How can one small protein match a surface that mixes nonpolar side chains, hydrogen-bonding groups and charges of both signs? That is the problem posed by this site on a putative bacterial pre-16S rRNA nuclease. Every structure and binding effect described here comes from computation, and none has been observed.

Target: MTIAGTCLGFDAGEKRLGVAVGQTVTGTARALEVLPCRRGEPDWSRLASLIDEWRPAALVVGIPRHADGRPSHSTRLAEGFAGNLARRTGLSVHRIDEHLSSRAAESALRERGAGTEVLDAESARIILETWLSERLT

Starting binder: SEELERKKKFVKRVLKELGYSDDESDELVRKLFDEGGFESIDDAVEEFQRMLRMEGKIKTPEDLRKVRKKFSGDDDEKSAFDIMERVLSR

A model of the two together, with the target as the first chain:
């Protein structure tokens, strides 16, 4: 099965959902938007609008895990979002594991005073580009 | 096959109007039409417009109209521009 076209990527958090858009043609992604969340629930109306606008062939969700692979609270939140996303959209939802060490550079940027919304959308971009690059191997 | 080559030529010309080099344009055309895995030529054109939107090159119908003015508007060009405009209208 070959996924071709536009994809959306997600960094799911308690208060914010980072969104990125990417392309299988170029293997690249861009930060797109950050949606507010309540207890991990995003603005589903806005998310549906983004999906209608971009007509993605696939959705990609980053799943944060400890280095040893054990789940965390963030793991469970991201898995819950991925499940809800699949149920609501009926689209292919792909998961990509994230190690906590890969998020260290993002934390350093946050300490320099970058807005948290910038960081969340950039995290989604990195998630999506990683997934796109792994499909090339 | 003749339609495919005409659409490749169209897409390359749009890319050149947007400032892409010959080499960049040839590579993107190949990736889109030869390697992209799309089921139809029209699907590849739709995806071309989504790519341009993602890259910030053509984001609105107004952006598309500026590019379209530089083309003669033959049937193949009109068909492709109509597809691109429909994508932007979503």

This 90-residue minibinder is the first reference. Each candidate is made from the reference and compared with it.

Binder Glu55, in helix 3, forms a salt bridge with target Arg30, while the terminal Arg90 lies against target Glu53 and the like-charged Arg55. Do Glu55→Tyr and Arg90→Glu together improve complementarity?

Prediction: No, binding worsens greatly. No reliable bound arrangement emerges, so contacts cannot explain the loss or assign it to either edit. Both are dropped.

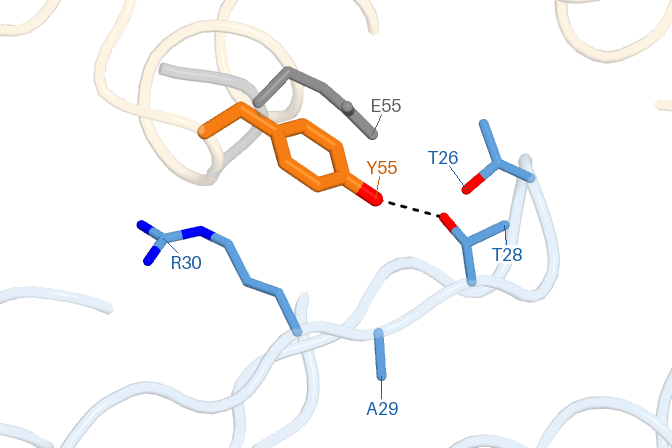
Glu55→Tyr near target Thr26, Thr28, Ala29 and Arg30, with the old side chain gray, the new one orange and target residues blue. Each close-up shows one of several predicted models, with close polar atoms joined by dashes; only those that persist from model to model count as bonds in the text.

Binder Glu47, in helix 3, touches target Gly5 and hydrogen-bonds to Gln23 and to Thr6, including its backbone. What does Glu47→Asn do to affinity?

Prediction: It raises it, and this candidate becomes the reference. Asn47 keeps the same partners, while binder Arg50 gains contacts with target Arg55 and the Trp54 backbone. A shorter, neutral amide may suit these uncharged partners better than a carboxylate does.

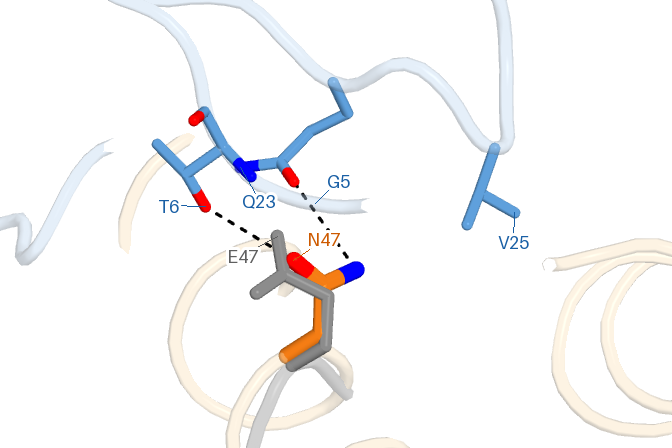
Glu47→Asn beside target Gly5, Thr6, Gln23 and Val25.

Binder Gly36, in a loop, just grazes target Ala4. Is Gly36→Glu deleterious to binding?

Prediction: Yes, so glycine stays. Glu36 hydrogen-bonds to target Thr24 and touches Val25, but binder Asn47 loses target Thr6, and binder Arg50 no longer rests on target Trp54. The added side chain may shift how the binder sits.

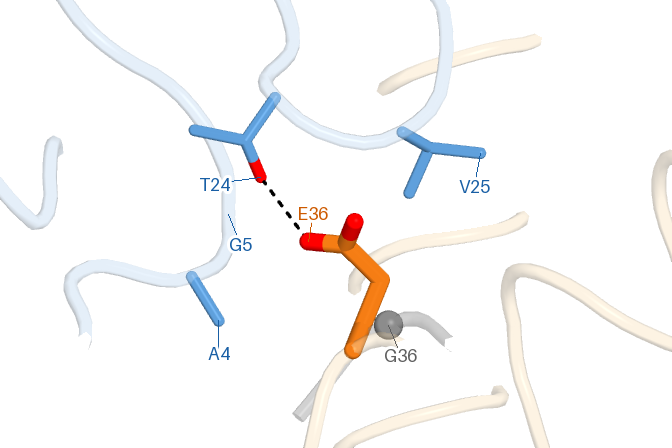
Gly36→Glu beside target Ala4, Gly5, Thr24 and Val25.

Binder Phe38, in the same loop, covers target Ala4, Gly5 and Val25. How does the Phe38→Thr candidate stack up against the reference?

Prediction: Far behind it, and the edit is discarded. Thr38 makes no lasting contact, and binder Asn47 loses target Gly5 and Thr6. Threonine is probably too short to cover this nonpolar patch.

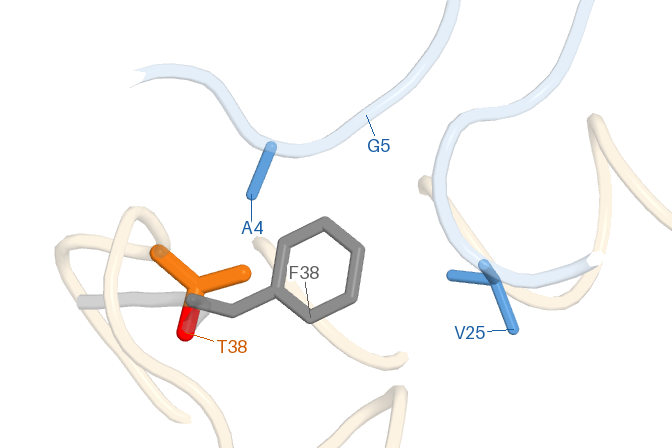
Phe38→Thr beside target Ala4, Gly5 and Val25.

Binder Glu55 still pairs with target Arg30. Does binding survive Glu55→Pro intact?

Prediction: No, it weakens drastically, and glutamate stays. No dependable complex is found. Proline lacks a backbone NH and may distort helix 3, which carries most of the interface.

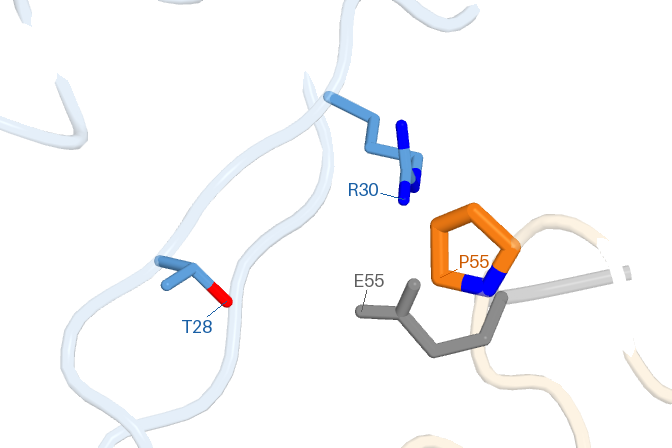
Glu55→Pro, laid onto the reference's pose, near target Thr28 and Arg30.

Binder Arg50, in helix 3, lies against target Trp54 and Arg55 and hydrogen-bonds to the Trp54 backbone. Does Arg50→Leu represent an improvement in binding?

Prediction: Yes, and it gives a new reference. Leu50 keeps only the packing against Trp54, and binder Asn47 loses target Gly5 and Gln23. The contacts do not explain the gain, though arginine may simply fit awkwardly here.

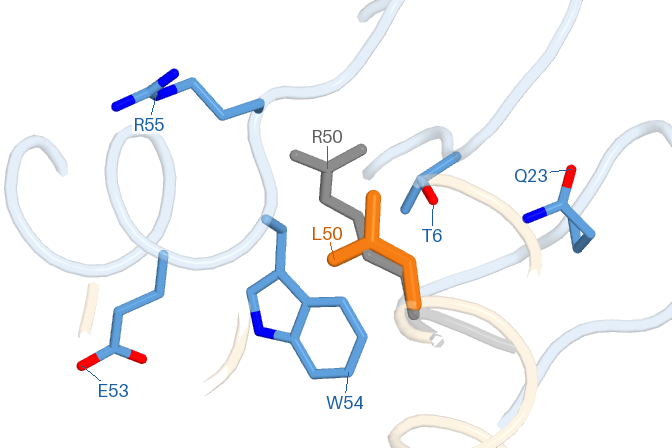
Arg50→Leu beside target Thr6, Gln23, Glu53, Trp54 and Arg55.

In helix 3, binder Met51 touches target Gln23, while binder Arg53 rests on target Trp54 and hydrogen-bonds to the Glu53 backbone. Do Met51→Leu and Arg53→Lys together improve complementarity?

Prediction: Yes, binding improves, and both enter the reference. Leu51 touches target Gln23 and Thr26, and Lys53 forms a salt bridge with target Glu53 while staying on Trp54. Binder Asn47 also regains target Gln23. Better packing and charge pairing could each help, but their effects cannot be separated.

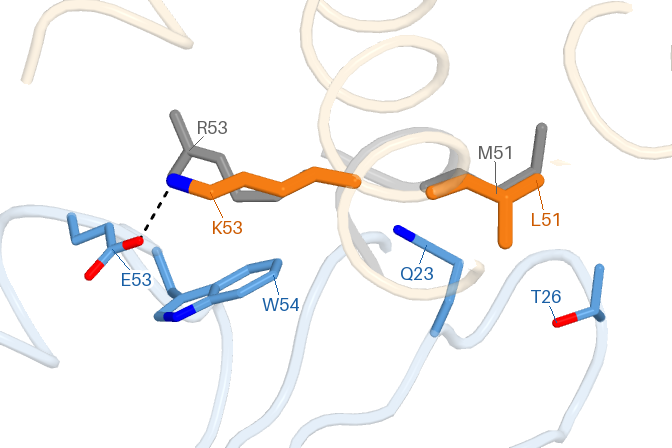
Met51→Leu and Arg53→Lys beside target Gln23, Thr26, Glu53 and Trp54.

Binder Leu32, in helix 2, now leans on target Val25. What does Leu32→Glu do to affinity?

Prediction: It leaves it about the same, and leucine stays. Glu32 only brushes Val25, which suggests that this contact contributes little.

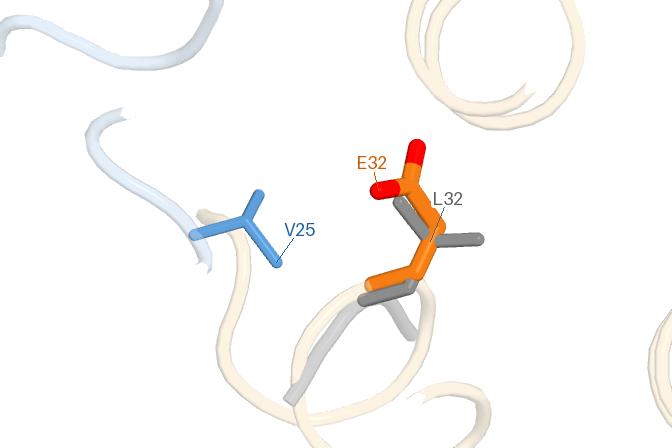
Leu32→Glu beside target Val25.

Binder Phe38 covers target Ala4, Gly5 and Val25, and Met54, in helix 3, nestles among target Val21, Gly22, Gln23, Arg30 and Trp54. Is combining Phe38→Pro with Met54→Ala deleterious?

Prediction: Yes, severely, and neither is kept. Pro38 has no stable contact. Ala54 packs against only Gln23 and Trp54, though its backbone hydrogen-bonds to Arg30. Lost nonpolar packing is the likely cause, but each edit's share is unknown.

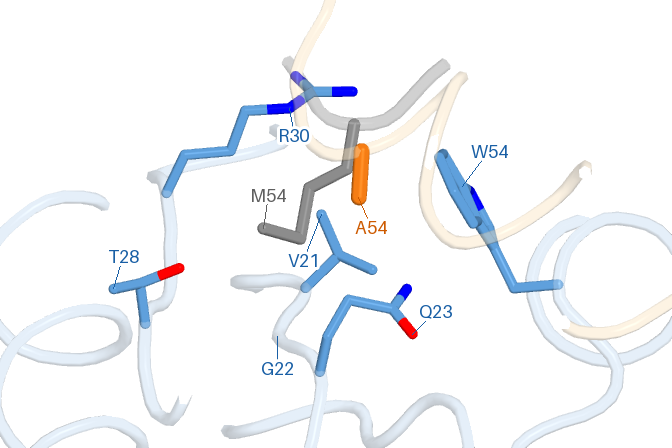
Met54→Ala beside target Val21, Gly22, Gln23, Thr28, Arg30 and Trp54.

Binder Arg90 hydrogen-bonds to the backbone of target Glu53 and sits against Arg55. How does the Arg90→Ser candidate compare with the reference?

Prediction: Roughly level, so arginine stays. Ser90 skims target Asp52, Glu53 and Arg55, and binder Glu46 gains a salt bridge with that arginine. Relief of repulsion may offset the lost contacts, or the terminus may matter little.

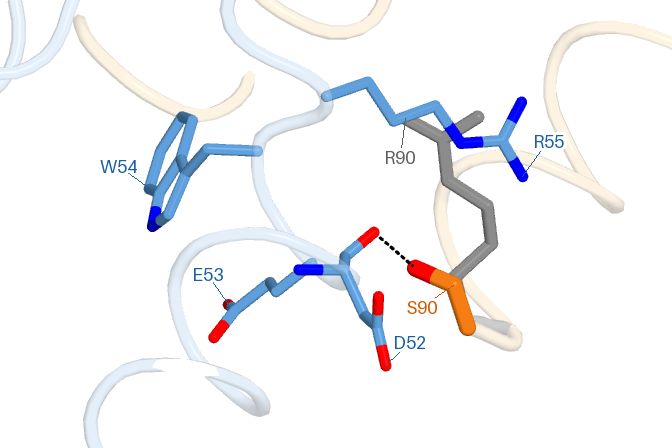
Arg90→Ser beside target Asp52, Glu53, Trp54 and Arg55.

Binder Leu50 rests on target Trp54. Does binding survive Leu50→Lys intact?

Prediction: Yes, essentially intact, with no gain to carry forward. Lys50 keeps that packing and hydrogen-bonds to the backbones of target Trp54 and Arg55, while binder Asn47 loses its hydrogen bonds. Positive charge alone therefore seems not to explain why arginine fared worse here.

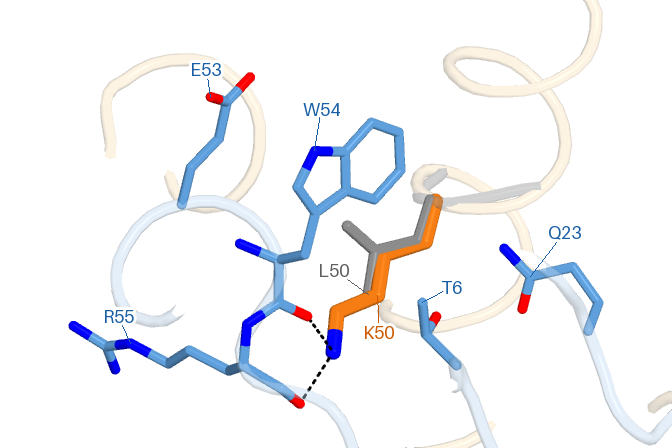
Leu50→Lys beside target Thr6, Gln23, Glu53, Trp54 and Arg55.

Binder Leu32 lies against target Val25. Does Leu32→Val represent an improvement in binding?

Prediction: No, it is neither better nor worse, and leucine stays. The shorter Val32 hardly reaches Val25, again suggesting a dispensable contact. Binder Asn47 loses its hydrogen bonds here too, so their loss alone need not signal weaker modelled binding.

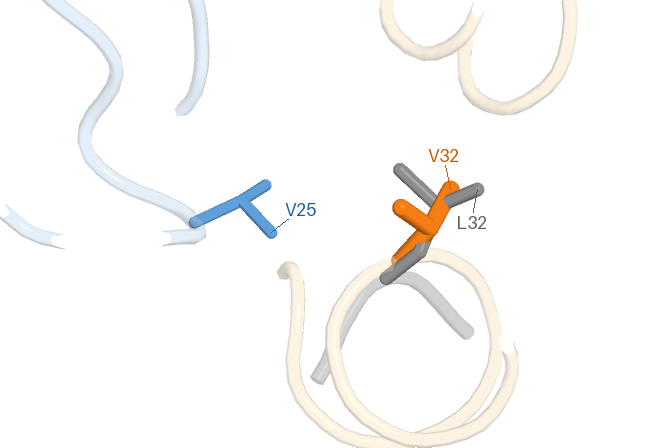
Leu32→Val beside target Val25.

Binder Glu55 supplies the negative charge opposite target Arg30. Does Glu55→Gln improve complementarity?

Prediction: No, binding is about unchanged, and glutamate stays. Gln55 makes only faint contact with target Thr26 and Arg30. The salt bridge thus appears optional, and proline's penalty more likely reflects backbone distortion than lost charge.

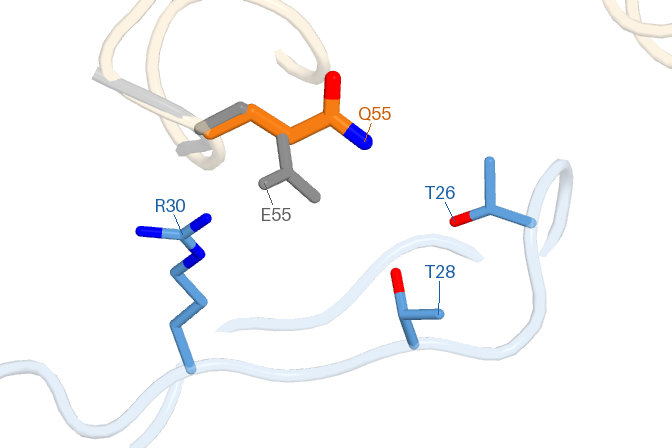
Glu55→Gln beside target Thr26, Thr28 and Arg30.

Binder Leu50 has target Trp54 as its packing partner. What does Leu50→Asn do to affinity?

Prediction: It leaves it much as it is, and the reference stands. Asn50 still touches Trp54 and adds hydrogen bonds to its backbone and to target Thr6. These may only repay the cost of taking an amide out of water.

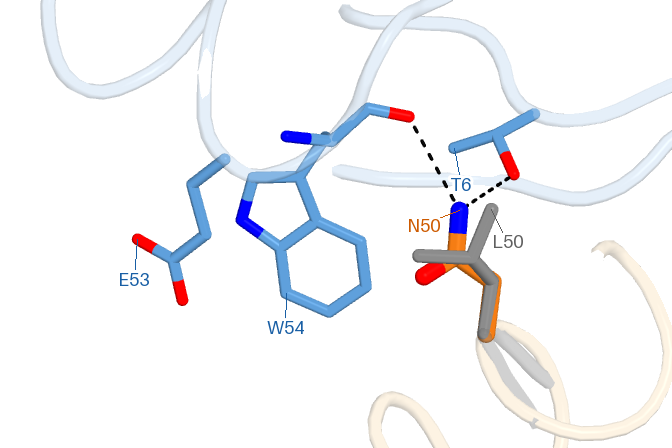
Leu50→Asn beside target Thr6, Glu53 and Trp54.

Binder Leu50 presents an aliphatic side chain to target Trp54. Is Leu50→Phe deleterious to binding?

Prediction: No, it is neutral, and leucine remains. Phe50 touches target Trp54 and Arg55, and salt bridges form from binder Glu46 to target Arg55 and from binder Arg90 to target Asp52. The position seems to accept varied side chains that keep contact with the tryptophan.

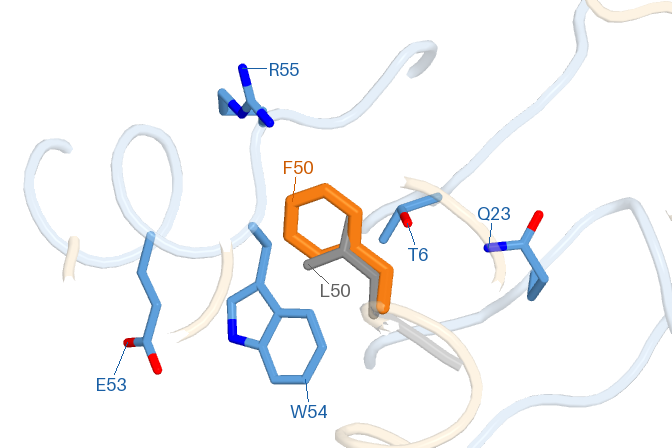
Leu50→Phe beside target Thr6, Gln23, Glu53, Trp54 and Arg55.

Binder Phe38 spans target Ala4, Gly5 and Val25. How does the Phe38→Trp candidate stack up against the reference?

Prediction: Behind it, so phenylalanine stays. Trp38 covers the same residues, but binder Asn47 loses its hydrogen bonds. Since neutral candidates lose them too, the explanation is incomplete, and the larger ring may just fit less well.

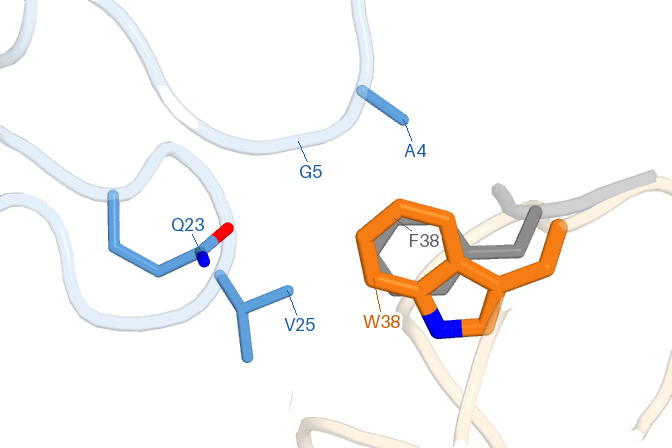
Phe38→Trp beside target Ala4, Gly5, Gln23 and Val25.

Binder Phe38 offers an aromatic face to target Ala4, Gly5 and Val25. Does binding survive Phe38→Val intact?

Prediction: No, it weakens sharply, and the edit is dropped. Like threonine, Val38 holds no persistent contact, and binder Asn47 again loses hydrogen bonds. Being nonpolar seems insufficient without the reach to cover the patch.

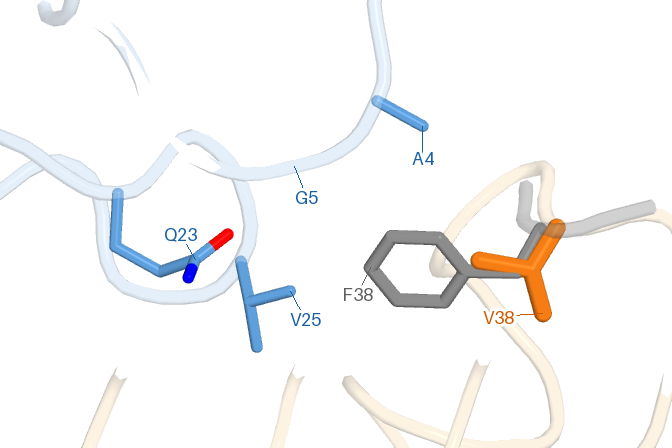
Phe38→Val beside target Ala4, Gly5, Gln23 and Val25.

The best design carries Glu47→Asn, Arg50→Leu, Met51→Leu and Arg53→Lys. It is predicted to bind far better than the start, and its interface is modelled with confidence.

Final binder: SEELERKKKFVKRVLKELGYSDDESDELVRKLFDEGGFESIDDAVENFQLLLKMEGKIKTPEDLRKVRKKFSGDDDEKSAFDIMERVLSR

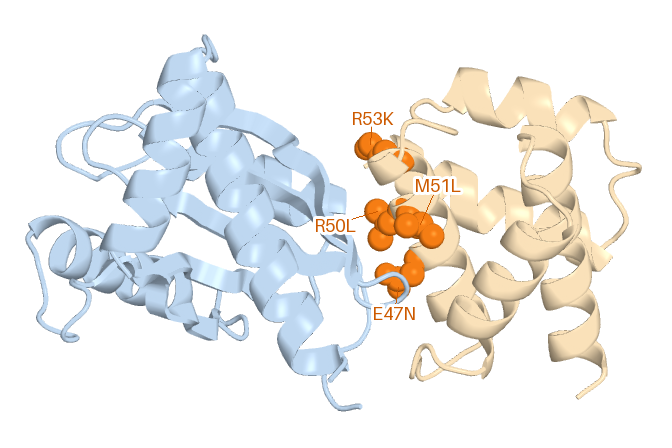
The whole final complex, with the target pale blue, the binder pale orange and side chains that differ from the start as orange spheres.

The predictions favor phenylalanine at binder position 38 to cover target Ala4, Gly5 and Val25, and asparagine over glutamate at 47, facing target Thr6 and Gln23. Binder Met54 reaches among target Val21, Gly22, Gln23, Arg30 and Trp54 and looks central, although it is never edited alone. Binder Leu51, against target Gln23 and Thr26, and binder Lys53, against target Glu53 and Trp54, are favored as a pair.

At binder position 50, leucine is preferred to arginine beside target Trp54, and lysine, asparagine and phenylalanine do about as well as leucine. Positions 32 and 90 tolerate some change, and 55 accepts glutamate or glutamine. The predictions argue against short side chains or tryptophan at 38, glutamate in place of Gly36, proline at 55, and Tyr55 combined with Glu90.